# Designing a minibinder against bacterial S-adenosylmethionine decarboxylase

The target was a bacterial S-adenosylmethionine decarboxylase.

Target sequence: MARRWRHDSAGPMTFGMELILDLGGCAPEGISDAEVIRGYARELVKLIEMKPFGEPIIEHFGHDDPVTSGYTLVQLIETSSIVGHFSEKLGRAYLNIFSCRRFDSELALRFSADWFGSDEIRQTLIIR

Starting binder sequence: MKSSRDFYFLKRFIKFLAYVFKDRGGEELYEKVKAKLLEEFQKTNFSSVDELSDFLFDFYKRVRR

Predicted starting complex, target first:
């Protein structure tokens, strides 16, 4: 454990990483289907070699406001989380993949975009 | 029996495989992997998204090695 990360990071040593994705042009049949979103969470956790803590939380919100209508995903993983917000009207997915361990962010980005059929990707990678 | 969701997952997973395997062995390797996936997909029926997700990931793990 101690050799994999440090609490007081400096220079090349890192505390963890967070991949922030803004996916546009998503397939409506994907981002509006709770089972597709659940499959995404299940596969992503395996792909980035993390351990899930419990089942993913998937809830549909915005019933009073069609512009913001869409699913929210929260999957706890050991020490971190995967969070997603999906806008059905905008055809967009807003994903936050945070881990206290290093993961292959390029692989995670490509998997996420392909899973939801996105053709417009904006990313921010934060080393913590 | 295959559902529209099963084909959705398959379609998206094939795109992901193209990304992964064209980098490693080019078009020929990708086409062999894709053909094998399609063959196994046809032989298998899924009763849930969890079964389908496990199938796709297990396939990926086997062919990535």
């Amino acid at each position: 454990m101690a050799r994999r990360w440090r609490h007081d990071s400096a220079g090349p040593m890192t505390f963890g990483m967070e991949l922030i994705l803004d996916l546009g042009g998503c397939a409506p049949e994907g981002i509006s289907d709770a089972e597709v979103i659940r499959g995404y969470a299940r596969e992503l956790v395996k792909l980035i070699e993390m351990k899930p803590f419990g089942e993913p939380i998937i809830e549909h919100f915005g019933h009073d406001d069609p512009v913001t209508s869409g699913y929210t995903l929260v999957q706890l993983i050991e020490t971190s989380s995967i969070v997603g917000h999906f806008s059905e009207k905008l055809g967009r997915a807003y994903l936050n993949i945070f881990s206290c361990r290093r993961f292959d962010s390029e692989l995670a980005l490509r998997f996420s975009a392909d899973w939801f059929g996105s053709d417009e990707i904006r990313q921010t990678l934060i080393i913590r | 029996m295959k559902s529209s969701r099963d084909f959705y997952f398959l379609k998206r997973f094939i795109k992901f495989l193209a990304y992964v395997f064209k980098d490693r062995g080019g078009e020929e390797l990708y086409e062999k992997v894709k053909a094998k996936l399609l063959e196994e997909f046809q032989k298998t029926n899924f009763s849930s998204v969890d079964e389908l997700s496990d199938f796709l990931f297990d396939f990926y793990k086997r062919v990535r090695r």

Every structure and every effect on binding described here was predicted by computer, not measured.

1. The first variant combined the binder replacements R12F and D54N and was predicted to be strongly deleterious. In the starting design, R12 on helix 1 lay against target D114, W115 and G117, while D54 on helix 3 formed salt bridges with target R42 and K46. The variant had no reliable bound pose. Asparagine lacks the charge those bridges need, which may have contributed, but the blame could not be divided. The starting design remained the incumbent.

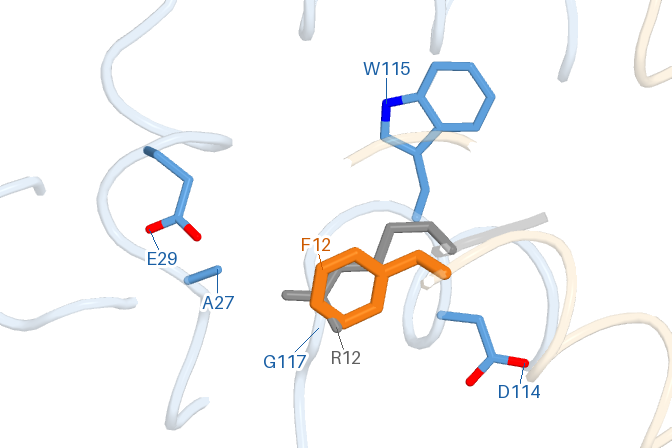
Binder R12F near target D114, W115 and G117, with the old side chain in gray, the new one in orange and target residues in blue. Dashes in these pictures mark polar contacts in a single prediction; the text goes by what most predictions agree on, which may be fewer bonds.

2. Y8F with D50E was also predicted to be highly deleterious. Binder Y8 had rested on target E29, G30 and V36 and hydrogen-bonded to the backbone of target W115, and binder D50 had paired with target R38. Phenylalanine lacks tyrosine's hydroxyl, and glutamate holds its charge farther out than aspartate. Either might have upset a polar contact, though the new complex was too uncertain to tell.

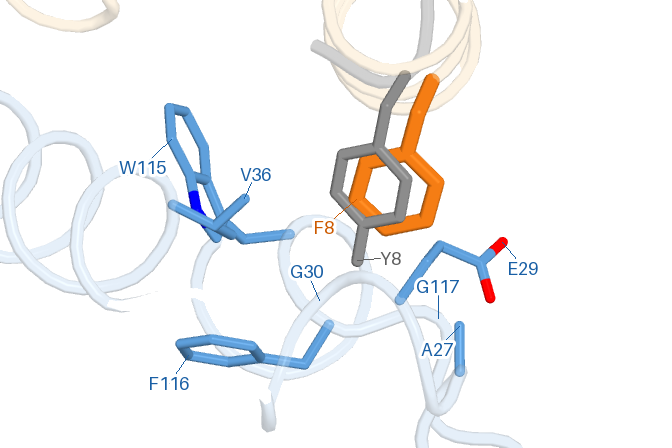
Binder Y8F among target E29, G30, V36 and W115.

3. Pairing Y8M with Y19F had a large deleterious effect in the prediction. Binder Y19 had lain against target L107 and R110, farther along helix 1 from Y8. Both positions lost a hydroxyl, and position 8 lost its ring as well. No dependable pose emerged to show which loss mattered.

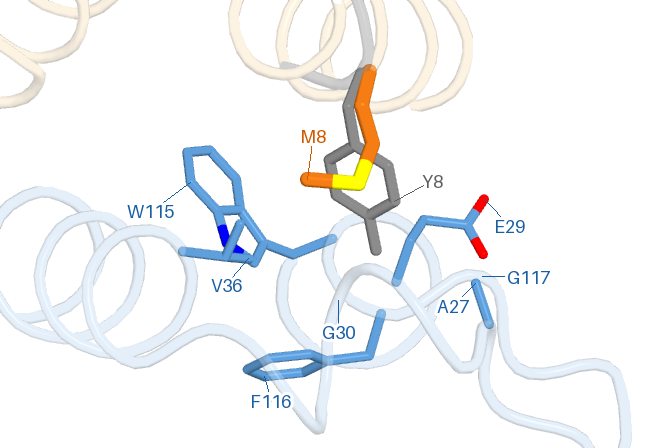
Binder Y8M, overlaid on the incumbent's pose, with target E29, G30, V36 and W115.

4. R12K and L56F together were predicted to be severely deleterious. Lysine kept the positive charge that had sat beside target D114, but gave up arginine's broad, flat tip. Binder L56 had no lasting contact with the target, so a bulkier residue there may have disturbed the binder's own packing. The variant could not be placed with confidence.

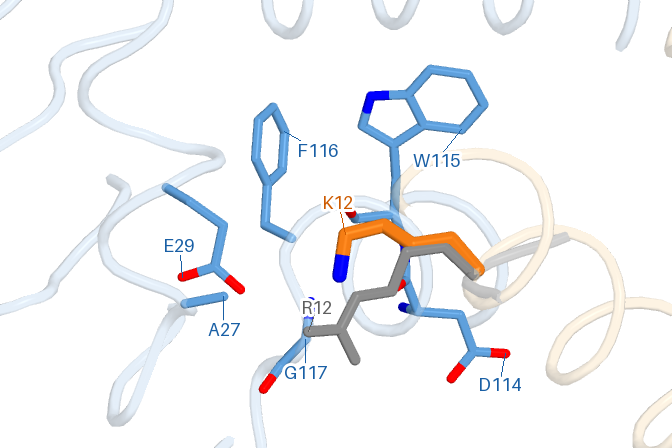
Binder R12K, superimposed on the incumbent's pose, beside target D114, W115 and G117.

5. The double replacement Y8W and F9W was predicted to be deleterious. Binder F9 had nestled against target V36, G39 and W115, next to the patch covered by Y8. Both positions stayed aromatic, yet the pose became uncertain, perhaps because this surface had too little room for the larger rings.

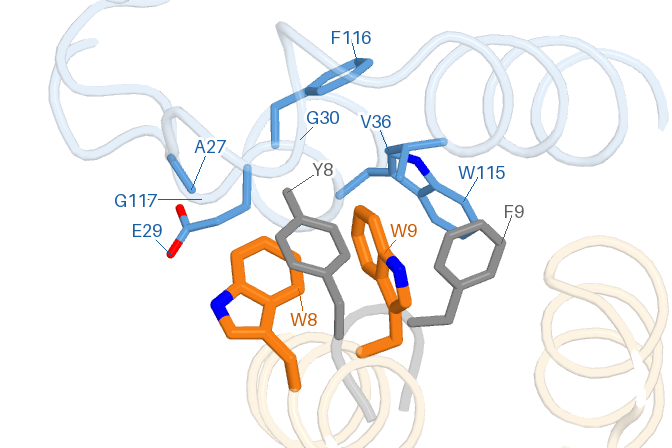
Binder Y8W and F9W with target E29, G30, V36 and W115.

6. On its own, K22G was predicted to be deleterious. Binder K22 had made no steady contact with the target, so lost contacts did not explain the result, and the variant gave no trustworthy pose. Glycine tends to destabilize helices and may have loosened helix 1.

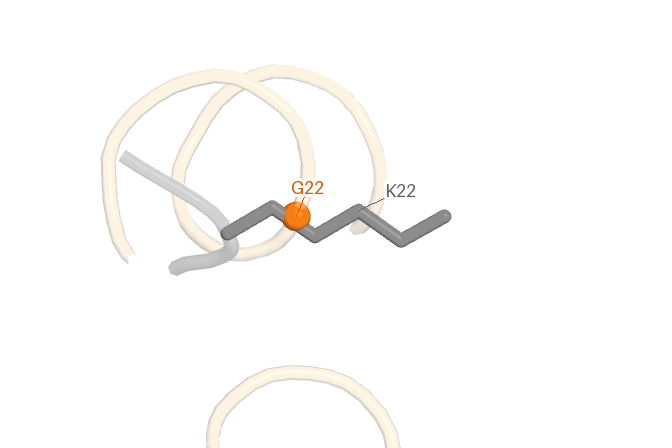
Binder K22G, with no target residue close enough to draw.

7. For R5E with S53M, the prediction was strongly deleterious. Binder R5 had formed a salt bridge with target D33 and leaned on target E35, so the replacement would have put an acid among acids. Binder S53 had sat against target R42 and E43, where methionine may have been too long. Without a reliable pose, both explanations remained inferences.

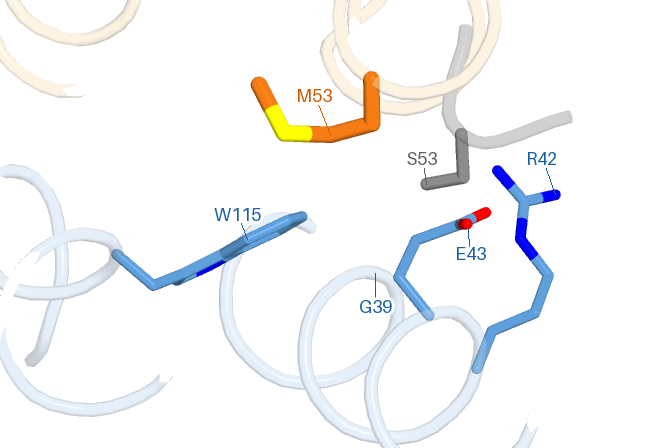
Binder S53M next to target G39, R42 and E43.

8. A variant carrying F16L and F57M was predicted to be highly deleterious. Binder F16 had covered a largely hydrophobic patch of target L47, L107, R110 and F111, while binder F57 had lain along target K46. The new side chains were still nonpolar, which suggested that shape mattered at one or both sites, but their contacts could not be established.

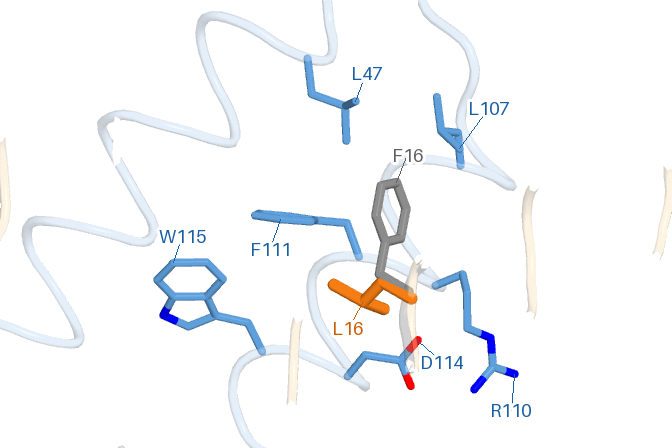
Binder F16L, laid onto the incumbent's pose, with target L47, L107, R110 and F111.

9. R12K returned alongside F16I, and the pair was predicted to be strongly deleterious. Isoleucine branches close to the backbone and would probably cover the patch around target F111 less well than a phenyl ring. No convincing pose was found, however, and the lysine near target D114 could also have been responsible.

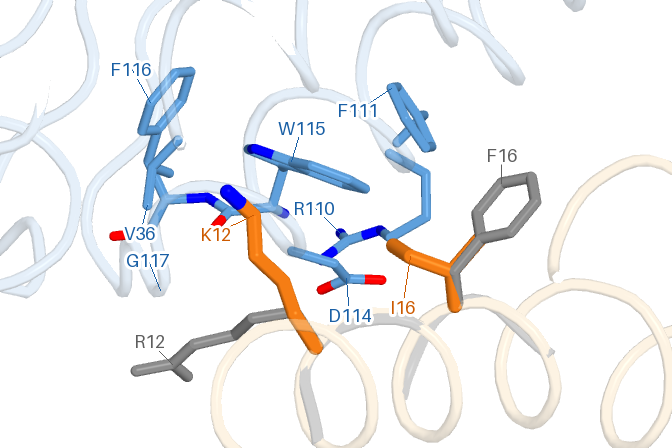
Binder F16I and R12K, overlaid on the incumbent's pose, near target R110, F111, D114 and W115.

10. Y8T alone was predicted to be severely deleterious. Threonine has a hydroxyl but is probably too short to reach the backbone of target W115 while covering target E29, G30 and V36, as tyrosine had. Although its pose was unresolved, this variant isolated position 8 and showed how much the prediction depended on it.

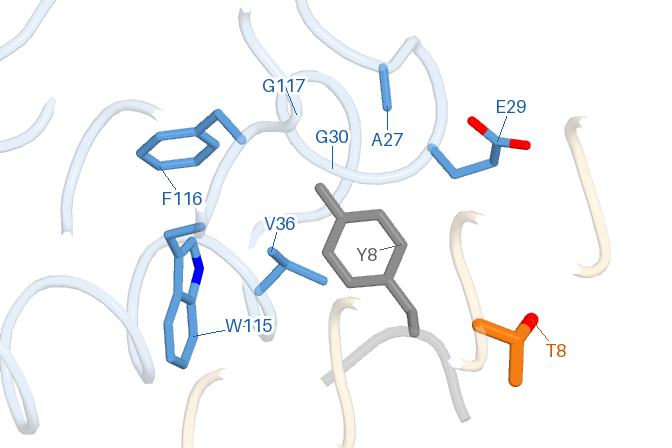
Binder Y8T with target E29, G30, V36 and W115.

11. The single replacement F57L was predicted to be deleterious. The ring of binder F57 had offered a flat face to the long side chain of target K46, which a smaller, branched leucine may have matched poorly. The variant had no dependable pose, and the starting design was still the incumbent.

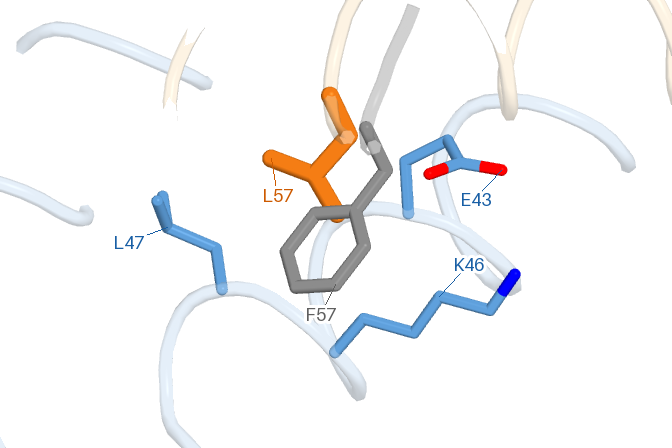
Binder F57L beside target E43, K46 and L47.

12. R12S with S53T was predicted to be strongly beneficial. Where binder R12 had simply rested on the target, S12 hydrogen-bonded to the backbone of target D114 and W115 and stayed packed against W115. Binder T53 kept the contact with target E43, reached target G39 and hydrogen-bonded to target R42, while binder F9 lost touch with G39. Small hydroxyl-bearing residues may have suited these close approaches better than the longer ones tried earlier, though neither replacement was tested alone. Both were carried forward in the new incumbent.

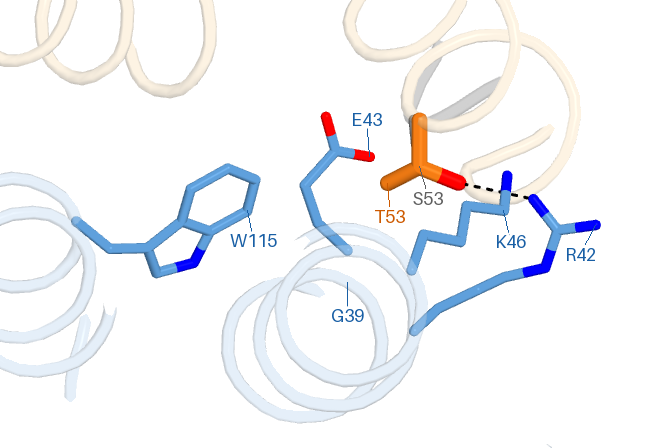
Binder S53T among target G39, R42, E43 and K46.

13. Adding V49S had a large beneficial effect in the prediction. Binder V49 had pressed against target E35, whereas S49 only grazed it. Elsewhere, binder F13 gained contact with target F111, and binder R5 lost contact with target V36. A small polar residue may have been a better neighbor for the acid and let the helices settle differently, but the contacts did not fully explain so large a gain. This variant became the incumbent.

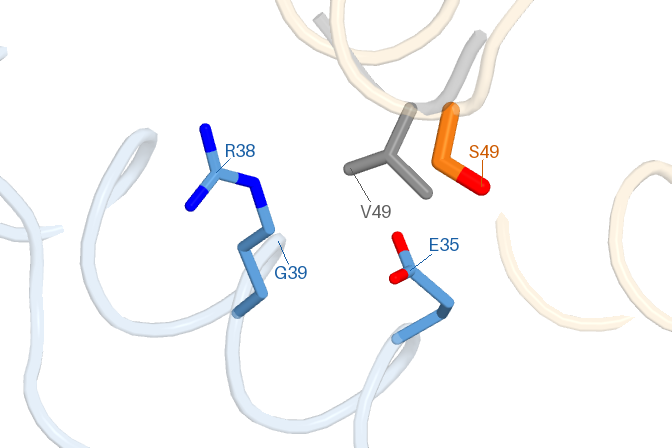
Binder V49S near target E35, R38 and G39.

14. K15R and F57H together were predicted to be beneficial. Binder R15 kept lysine's contact with target D114 and added a hydrogen bond to its backbone. In the incumbent, F57 had touched target K46 and L47; H57 held on to K46, left L47 and hydrogen-bonded to target E43. Unlike leucine or methionine, histidine preserved a flat ring and added a polar edge, a plausible advantage, although R15 may equally have supplied the gain. Binder F9 picked up target E35 and G39, and binder F13 reached target E43. Meanwhile, binder T53 lost its contact with target G39 and its bond to target R42, and binder F16 lost a backbone hydrogen bond with target D114. Both replacements passed into the incumbent.

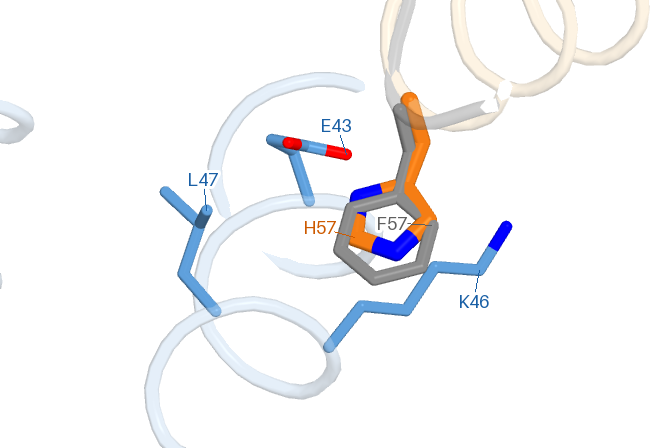
Binder F57H beside target E43, K46 and L47.

15. D6E with D23E was predicted to be neutral. Neither helix 1 position engaged the target steadily before or after, and both kept their negative charge. Binder Y8 gained packing against target W115 without a clear benefit, so the incumbent stayed.

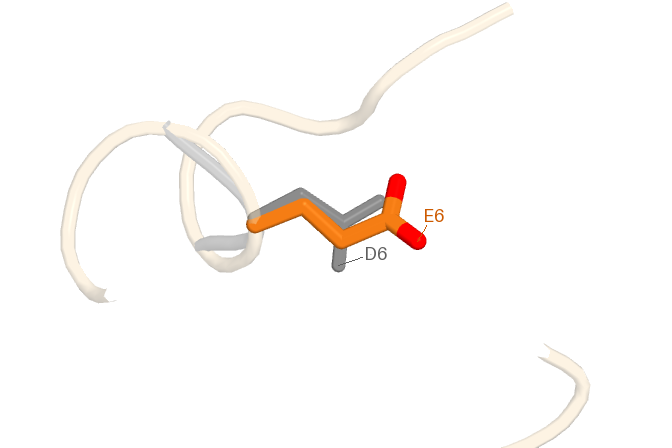
Binder D6E, with no target residue within drawing distance.

16. Combining D23E with R65Q left predicted binding essentially unchanged. Both binder positions, including residue 65 at the chain's end, remained without stable target contacts. A hydrogen bond that the incumbent's S49 made to target E35 disappeared, suggesting that this bond was not the main value of the serine. Neither replacement was kept.

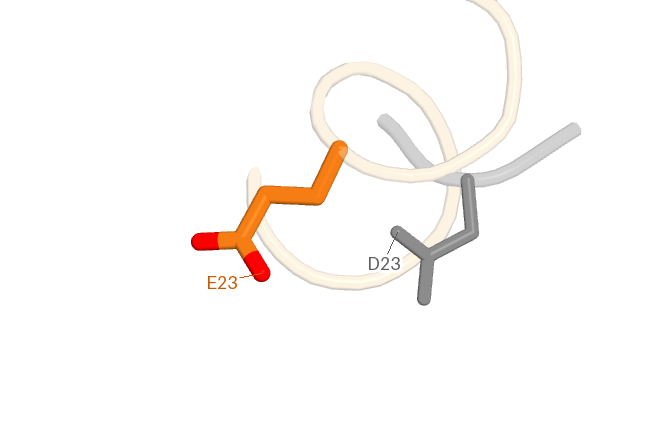
Binder D23E, with no target residue near enough to show.

17. Tested alone, D6E was predicted to be neutral. The longer acid again found no steady partner on the target, and binder Y8 again gained contact with target W115. An extra contact in a model evidently did not guarantee a better design, and the incumbent was retained.

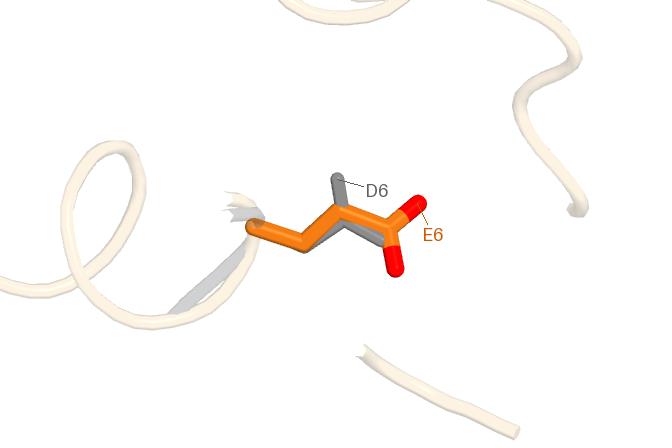
Binder D6E, with no target residue close enough to appear.

18. R24L with R64K was predicted to be strongly deleterious. Neither binder arginine had touched the target consistently, and the variant could not be placed reliably, so the contacts offered no explanation. One or both may have supported the binder's own fold. The incumbent stood.

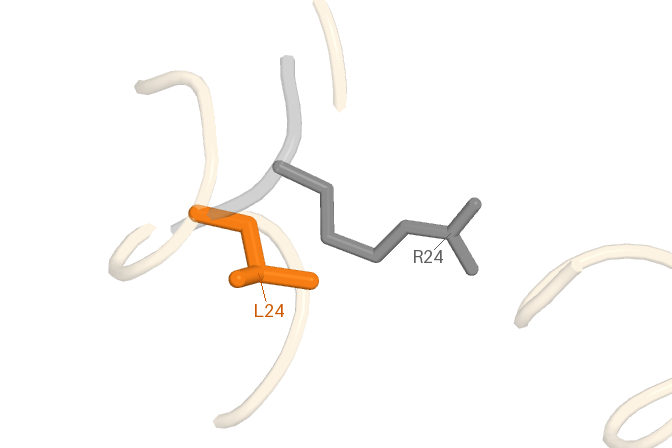
Binder R24L, with no target residue in drawing range.

The best design overall was variant 14, which carried R12S, K15R, V49S, S53T and F57H. Together these replacements were predicted to be strongly beneficial relative to the start, and the interface was modelled with confidence.

Final binder sequence: MKSSRDFYFLKSFIRFLAYVFKDRGGEELYEKVKAKLLEEFQKTNFSSSDELTDFLHDFYKRVRR

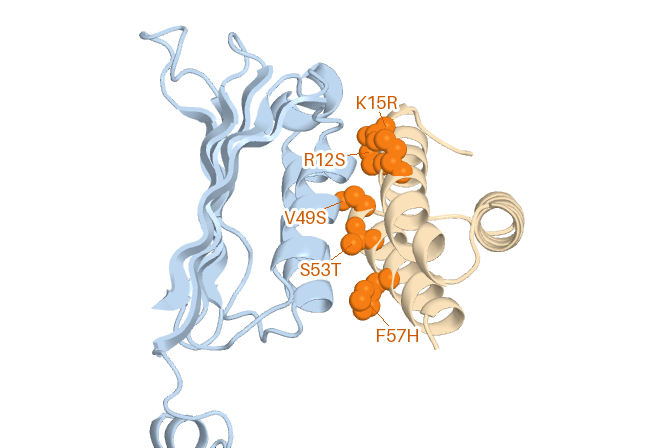
The whole final complex, with the target in pale blue, the binder in pale orange and side chains that differ from the start as orange spheres.

On binder helix 1, the predictions favored an aromatic face with polar contacts to the target's backbone. Tyrosine at position 8 had the clearest support, covering target E29, G30 and V36 while bonding to the backbone of target W115. Binder F9, F13 and F16 covered the hydrophobic surface formed by target V36, L47, L107, F111 and W115, flanked by binder Y19 and, from helix 3, Y60. A small serine at 12 and an arginine at 15 bonded to the target backbone at W115 and D114, respectively, and binder R5 supplied a positive charge for target D33.

On helix 3, the predictions favored acids at 50 and 54 facing target R38, R42 and K46, small polar residues at 49 and 53, and a flat ring at 57, where histidine could also bond to target E43. Of the retained replacements, only V49S was shown to be beneficial by itself. The predictions argued against shortening Y8, putting leucine at 57 or putting glycine at 22. Less directly, since these changes came in pairs, they disfavored resizing F9 or F16, reversing the charge at 5, neutralizing 54, and assuming that residues without target contacts, such as binder R24 and R64, were free to change.